# Editing a minibinder against the TrpR-like protein YerC/YecD

The target is the TrpR-like protein YerC/YecD from Candidatus Faeciplasma.

Target sequence: MNNYSYLSDDNAKVLFRAILTLENEQECEDFFSDLCTAREIQEMAQRLEVARLLAKGLVYADISKETGASTTTISRVNRSINYGAGGYSAVIEKLNKDEGDQTV

Starting binder: SEEEARIRAILRALQDLLAEVSFEIAEEAGDEEAREAAEERADSIMERSIKLPSYREQIEMMIRKLREVMGGSPRFDEFRRRLRRLEREYRAV

Structure prediction before any mutation:
């Protein structure tokens, strides 16, 4: 039932619902800048970019060079893609669809 | 070039394999300290690998290190088959 018990916490569920009310980039910027430190936002953005580059098939050396991420970060993101809940893959697919298909 | 693309694909597959082997070791570890040690070993291998000047050198180091990490344990039989396949692909380039 509950593979990620911290995600079933009532406060976590309210957070997810709050995020789902955001309708544009400005609302995201306002909410996340109030909620998070600059470092926290930067780390989350870095992990997402690492995930995007991993999905494109880039090697670790190139990902590290482009993002500044450590191999530890890259490995943990890769394990989450391969063994996690599928959240990175689902979001990345949606982002590619929204930006137009540039799969050439 | 096609050769460069094949080399990058092989290297990436080896990097994925190291992550998967490390995950298997960490899952069996049984405590957090041992889990962290398994992750640190794999990360150290990766850090040293990406500092090598060519993708071919990175591939060759990855193959050697993967053999060392897996040893002879039958739990890694499927991973060893994948490694042998990747090594054959590399030699064919």
């Amino acid at each position: 039932m509950n593979n990620y018990s911290y995600l079933s916490d009532d406060n976590a569920k309210v957070l997810f619902r709050a995020i789902l009310t955001l309708e544009n980039e400005q609302e995201c910027e306002d909410f996340f800048s109030d909620l998070c430190t600059a470092r926290e936002i930067q780390e989350m953005a870095q992990r997402l970019e690492v995930a995007r580059l991993l999905a494109k098939g880039l090697v670790y050396a190139d990902i590290s060079k482009e993002t500044g991420a450590s191999t530890t970060t890259i490995s943990r993101v890769n394990r989450s893609i391969n063994y996690g809940a599928g959240g990175y893959s689902a979001v990345i697919e949606k982002l590619n669809k929204d930006e137009g298909d540039q799969t050439v | 070039s096609e050769e460069e693309a094949r080399i990058r694909a092989i290297l990436r597959a080896l990097q994925d394999l190291l992550a998967e082997v490390s995950f298997e070791i960490a899952e069996e570890a049984g405590d957090e300290e041992a889990r962290e040690a398994a992750e640190e070993r794999a990360d150290s291998i990766m850090e040293r690998s990406i500092k090598l000047p060519s993708y071919r050198e990175q591939i060759e180091m990855m193959i050697r290190k993967l053999r060392e990490v897996m040893g002879g344990s039958p739990r890694f039989d499927e991973f060893r088959r994948r490694l042998r396949r990747l090594e054959r692909e590399y030699r064919a380039v």

Every structure and binding outcome here is computed, and none comes from an experiment.

## Step 1: D43->R

Q: D43, on the binder's second helix, rests against target T72 and hydrogen-bonds to it. Real talk, is D43->R bad news for binding?

A: Yes, predicted binding suffers. Arginine still touches T72 but loses the hydrogen bond, and its positive charge may be unwelcome near target R76 and R79. The starting design remains the running best.

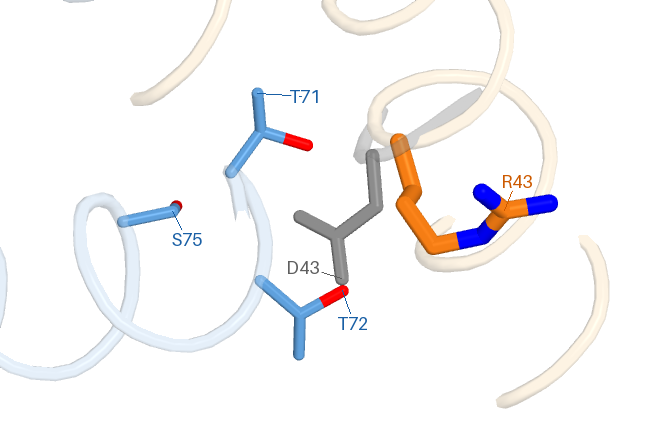
D43->R beside target T71, T72 and S75, with the old side chain in gray, the new one in orange and target residues in blue. Throughout, dashed lines are the polar contacts of just the one model drawn; the discussion ignores those that don't recur across predictions.

## Step 2: Q58->Y

Q: Binder Q58, on the third helix, only grazes target A61. Would Q58->Y likely compromise the binder's hold?

A: Yes, the modelled hold weakens sharply, and the edit is dropped. Tyrosine also just grazes A61, while binder R8 gains a salt bridge to target D62. These contacts don't explain the loss.

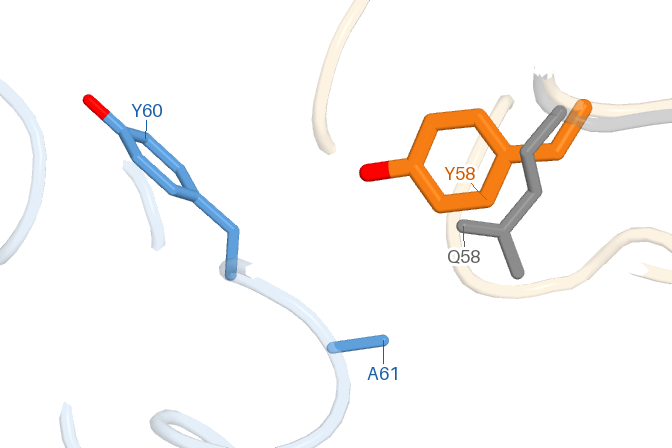
Q58->Y near target Y60 and A61.

## Step 3: L11->K

Q: L11, on the binder's first helix, sits against target V59. Is this binder improved by L11->K?

A: It appears not; predicted binding is far worse, so leucine stays. The variant has no reliable bound arrangement. Probably a charged side chain is a poor partner for the greasy valine.

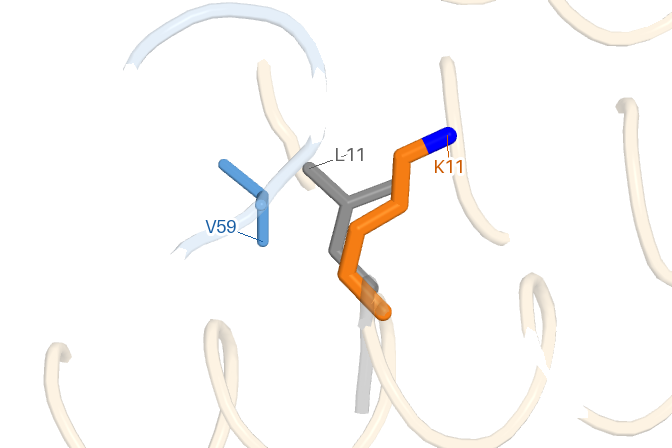
L11->K with target V59.

## Step 4: Q15->M

Q: Binder Q15, a helical turn further along, lies against target V59 and Y60 and hydrogen-bonds to the Y60 backbone. What's your best estimate: does Q15->M strengthen, weaken or preserve binding?

A: It weakens binding greatly, by this estimate, and is discarded. The binder can no longer be placed with confidence. Methionine is similar in length but lacks glutamine's amide, so the backbone hydrogen bond is the likely casualty.

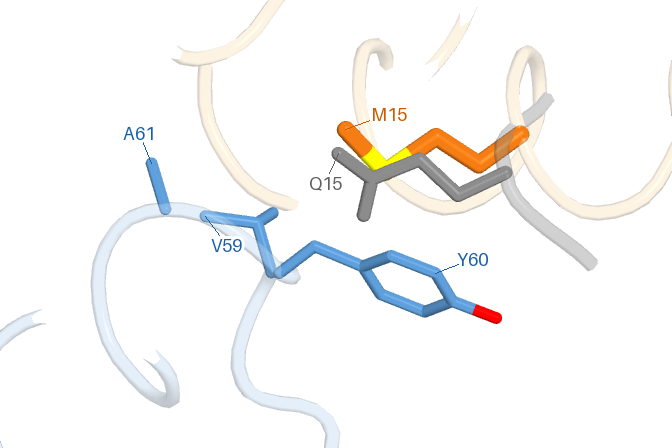
Q15->M with target V59, Y60 and A61.

## Step 5: I50->A

Q: I50, on the binder's second helix, nestles against target Y60, A61 and T71. Would the I50->A variant hurt the binder's grip?

A: Yes, it is expected to weaken binding, so I50 stays. Alanine only brushes A61 and T71 and misses Y60, and binder Q15 loses contact with target V59. A methyl group seems too small for this space.

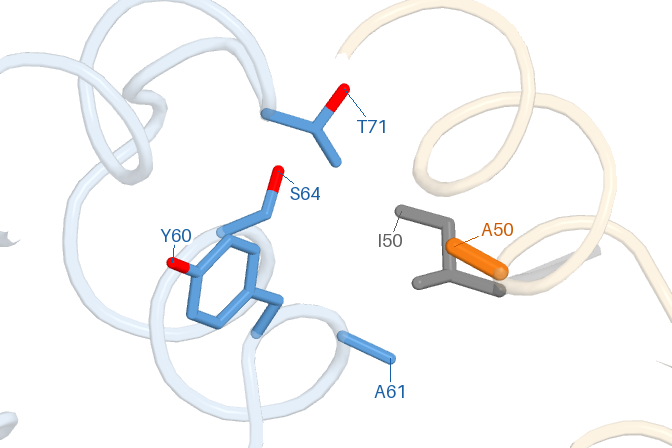
I50->A among target Y60, A61, S64 and T71.

## Step 6: M46->L

Q: Binder M46, also on the second helix, touches target Y60 and T71. What verdict would you give M46->L?

A: Favourable; predicted binding goes up, making this the running best. Leucine keeps Y60 but gives up T71. Binder D16 also loses its hydrogen bond to target N78, while binder E20 and F23 lose packing against target Y83 and R79, respectively. The contacts don't account for the gain, though leucine's lower flexibility and good fit in helices may help.

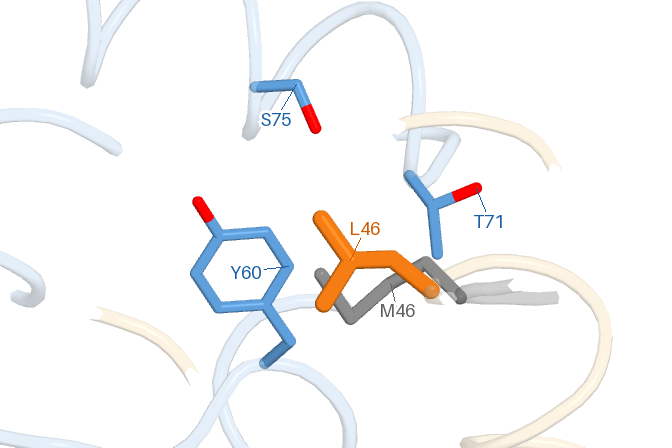
M46->L near target Y60, T71 and S75.

## Step 7: L11->S

Q: Binder L11 is the hydrophobic partner of target V59. Real talk, is L11->S bad news for binding?

A: Yes, computed binding suffers badly, and the edit is dropped. No trustworthy complex emerges. Small, polar serine fares like long, charged lysine, suggesting that V59 needs a substantial nonpolar neighbour.

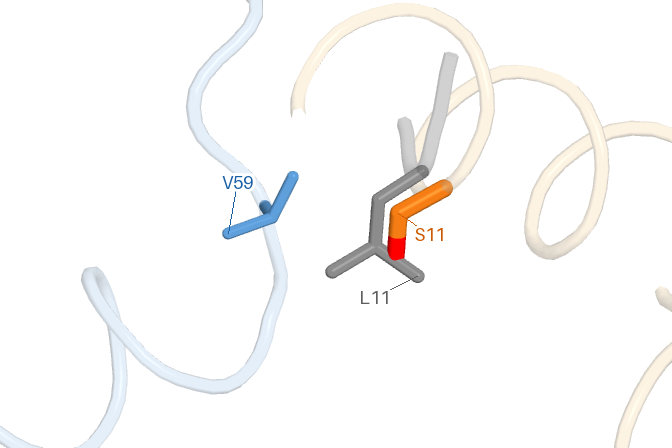
L11->S with target V59.

## Step 8: E47->D

Q: E47, on the binder's second helix, makes only glancing contact with target T71. Would E47->D likely compromise the hold?

A: Unlikely; the predicted hold stays about the same. The shorter aspartate settles against T71 and hydrogen-bonds to it, but an exposed hydrogen bond may do little more than replace one with water. The running best keeps E47.

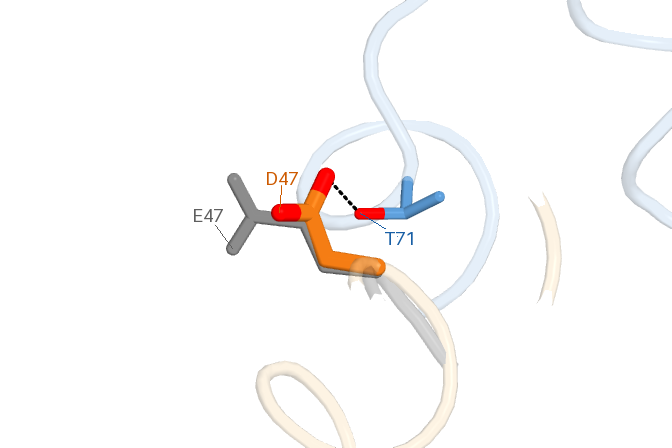
E47->D beside target T71.

## Step 9: F23->E

Q: F23, on the binder's first helix, leans on target Y83. Is this binder improved by F23->E?

A: It appears not; predicted binding hardly changes, and the edit is not kept. Glutamate also lies against Y83, so the phenyl ring seems dispensable.

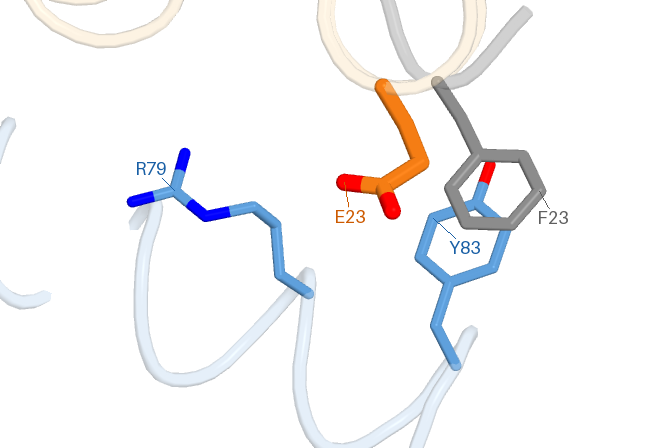
F23->E near target R79 and Y83.

## Step 10: R12->L

Q: R12, on the binder's first helix, hydrogen-bonds to the backbone of target L54 and L58 and lies along L54, G57 and V59. By your best estimate, does R12->L strengthen, weaken or preserve binding?

A: It weakens binding severely, by this estimate, so arginine stays. The variant's position on the target becomes uncertain. Arginine can donate hydrogen bonds to carbonyls exposed where a helix turns into a loop, and losing that ability probably removes an anchor.

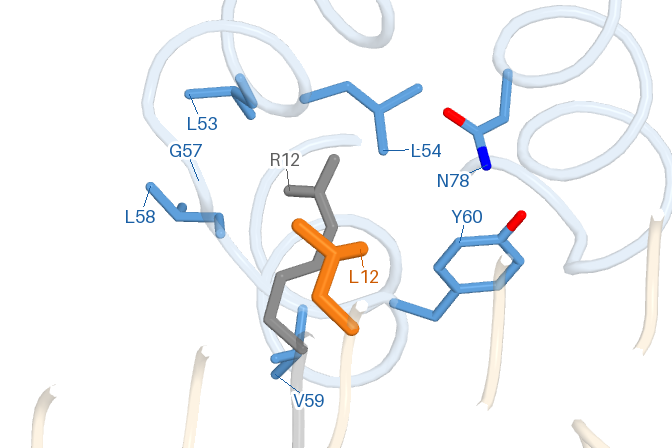
R12->L with target L53, L54, G57, L58, V59, Y60 and N78.

## Step 11: F23->H

Q: The running best still has F23 against target Y83. Would the F23->H variant hurt the binder's grip?

A: No, it is predicted to improve it, and H23 joins the running best. Histidine touches Y83 just as phenylalanine and glutamate do, so the contacts leave the gain unexplained. Perhaps a ring that is both flat and polar suits this spot.

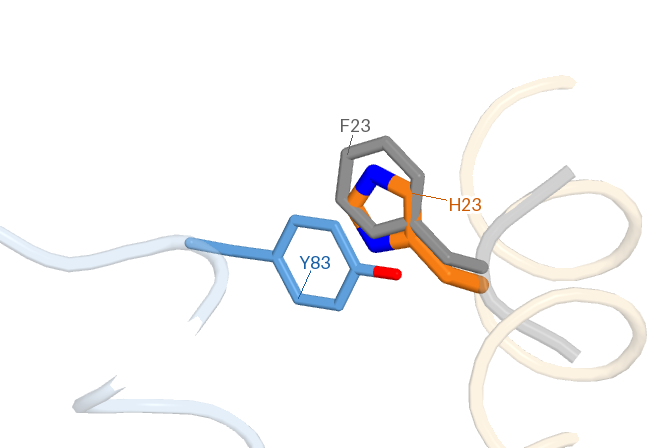
F23->H beside target Y83.

## Step 12: Q58->F

Q: Binder Q58 has only its light contact with target A61. What verdict would you give Q58->F?

A: Unfavourable; modelled binding falls steeply, and Q58 stays. Phenylalanine scarcely reaches A61. Binder Y55 gains contact with that alanine, while binder I50 loses target Y60. Both aromatic replacements do badly, so a bulky ring here may disturb how the binder's helices sit, though the cause is unclear.

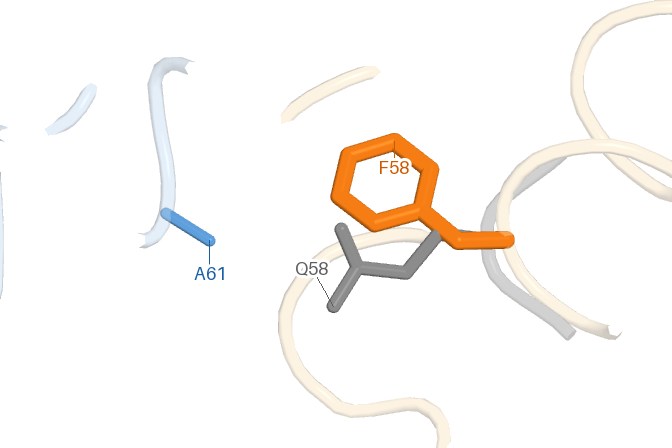
Q58->F near target A61.

## Step 13: Q15->L

Q: Binder Q15 combines contact with target V59 and Y60 with a hydrogen bond to the Y60 backbone. Real talk, is Q15->L bad news?

A: Yes, predicted binding suffers heavily, and the edit is rejected. Leucine still touches both residues but makes no hydrogen bond. Again binder Y55 picks up target A61 and binder I50 loses target Y60. Together with the methionine result, this suggests that nonpolar contact cannot substitute for the amide.

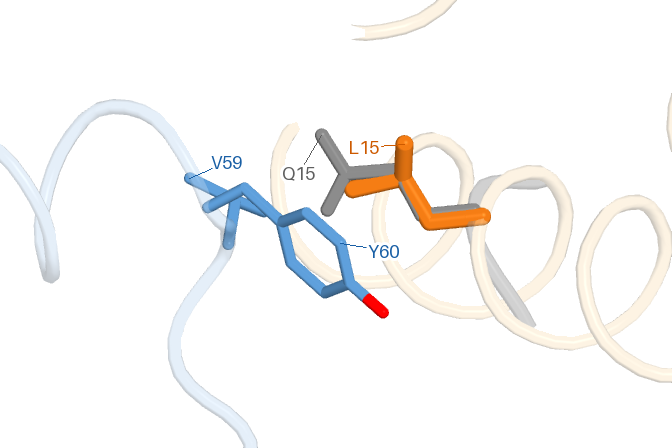
Q15->L with target V59 and Y60.

## Step 14: E39->L

Q: E39, on the binder's second helix, rests against target R79 and forms a salt bridge with it. Would E39->L likely compromise the hold?

A: Unlikely; the computed hold is about the same. Leucine keeps the contact without the charge, so the salt bridge apparently adds little. E39 remains in the running best.

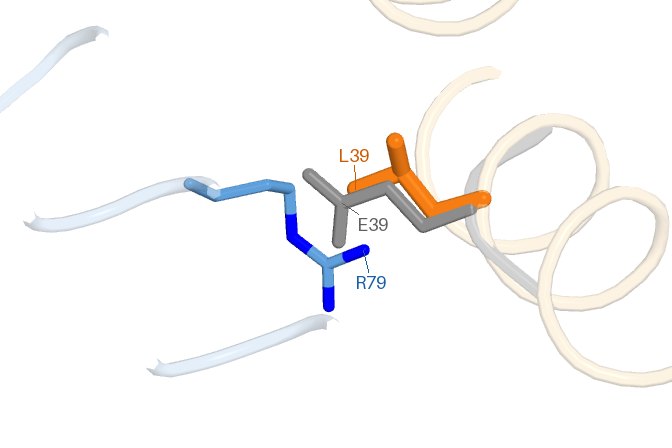
E39->L beside target R79.

## Step 15: A19->M

Q: A19, on the binder's first helix, is only just within reach of target N78 and Y83. Is this binder improved by A19->M?

A: It appears so; predicted binding rises, and M19 enters the running best. Methionine stretches across to target S75, N78 and R79, and binder E39 gains a backbone hydrogen bond with R79. The long, flexible side chain probably fills space that alanine leaves empty.

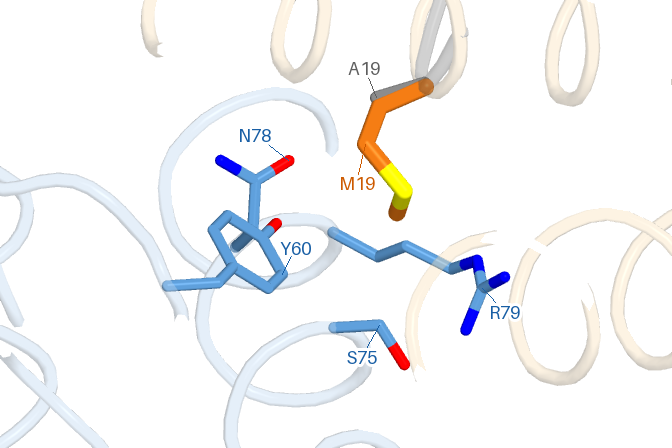
A19->M among target Y60, S75, N78 and R79.

## Step 16: M19->N

Q: Binder M19 now lies against target S75, N78 and R79. What's your best estimate: does M19->N strengthen, weaken or preserve binding?

A: It weakens binding, by this estimate, so methionine stays. Asparagine only skims those residues, along with target N82 and Y83. Binder D16 regains its hydrogen bond to N78, but binder E39 loses its backbone hydrogen bond with R79. Although the patch is polar, filling it seems to matter more than matching its polarity.

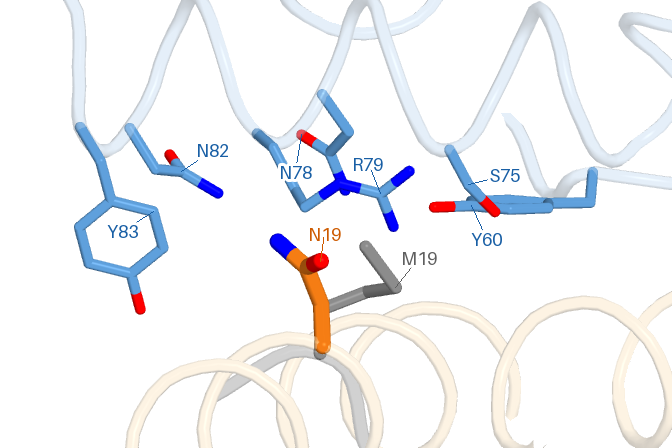
M19->N among target Y60, S75, N78, R79, N82 and Y83.

## Step 17: E39->K

Q: Binder E39 meets target R79 through packing, a salt bridge and a backbone hydrogen bond. Would the E39->K variant hurt the binder's grip?

A: No, predicted binding holds about steady. Lysine loses the salt bridge but keeps the other interactions. With negative, neutral and positive side chains performing alike, charge seems unimportant here. The running best is unchanged.

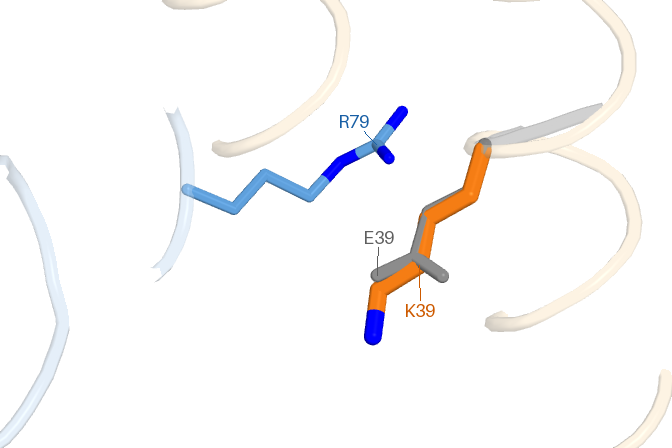
E39->K beside target R79.

## Step 18: I50->R

Q: Binder I50 fills the space by target Y60, A61 and T71. What verdict would you give I50->R?

A: Neutral; predicted binding is roughly flat, and I50 is retained. Arginine lies against Y60, A61 and S64 and hydrogen-bonds to S64 and T71. Binder E47 also gains packing and a hydrogen bond with T71, while binder M19 loses target N78. Arginine's long stem plausibly supplies the bulk that alanine lacks.

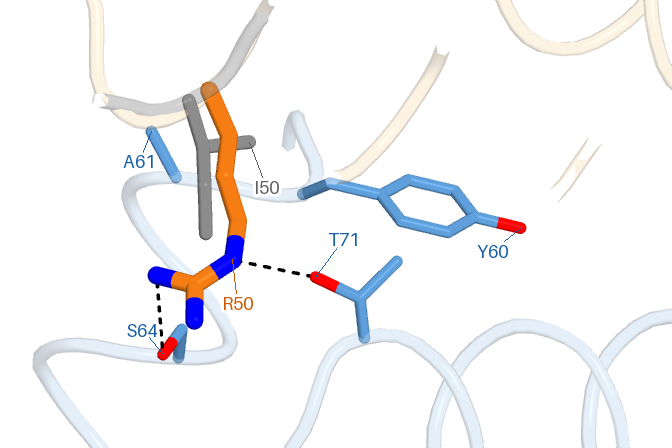
I50->R among target Y60, A61, S64 and T71.

## Step 19: R8->K

Q: R8, early in the binder's first helix, forms a salt bridge with target D62. Real talk, is R8->K bad news for binding?

A: No, the prediction is neutral news. Lysine preserves the salt bridge and also touches target V59, so either positive side chain seems to serve. The edit is not carried forward.

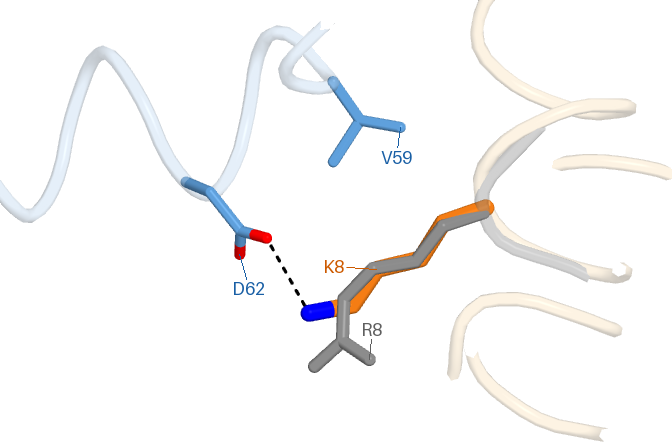
R8->K near target V59 and D62.

## The final design

The best design overall carries M46->L + F23->H + A19->M. It is predicted to bind far better than the starting design, with a confidently modelled interface.

Final binder: SEEEARIRAILRALQDLLMEVSHEIAEEAGDEEAREAAEERADSILERSIKLPSYREQIEMMIRKLREVMGGSPRFDEFRRRLRRLEREYRAV

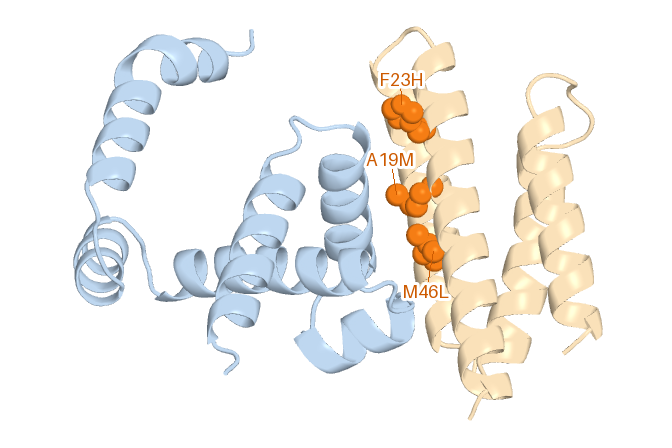
The whole final complex, with the target in pale blue, the binder in pale orange and the side chains that differ from the start as orange spheres.

## What this target wants from a binder

Above all, the predictions favor a precise match to the target stretch from L54 to Y60. Binder position 11 wants a hydrophobic side chain such as leucine against V59. Position 12 wants arginine, bonding to the backbone of L54 and L58, and position 15 wants glutamine, bonding to the backbone of Y60. Every replacement tried at these positions brings a large predicted loss.

Around that core, the predictions favor filled space: leucine at binder position 46 against target Y60, isoleucine or arginine at 50 beside Y60 and A61, and methionine at 19 across S75, N78 and R79. Histidine is the best of the residues tried at 23, against target Y83. Aspartate is preferred to arginine at 43, where in the final model it hydrogen-bonds to target S75 and forms a salt bridge with R79.

There is more freedom at binder position 39, which accepts either charge or none, while 8 and 47 tolerate like-charged swaps. The changes the predictions advise against are polar residues at 11, nonpolar ones at 12 or 15, short side chains at 19 or 50, arginine at 43, and tyrosine or phenylalanine at 58.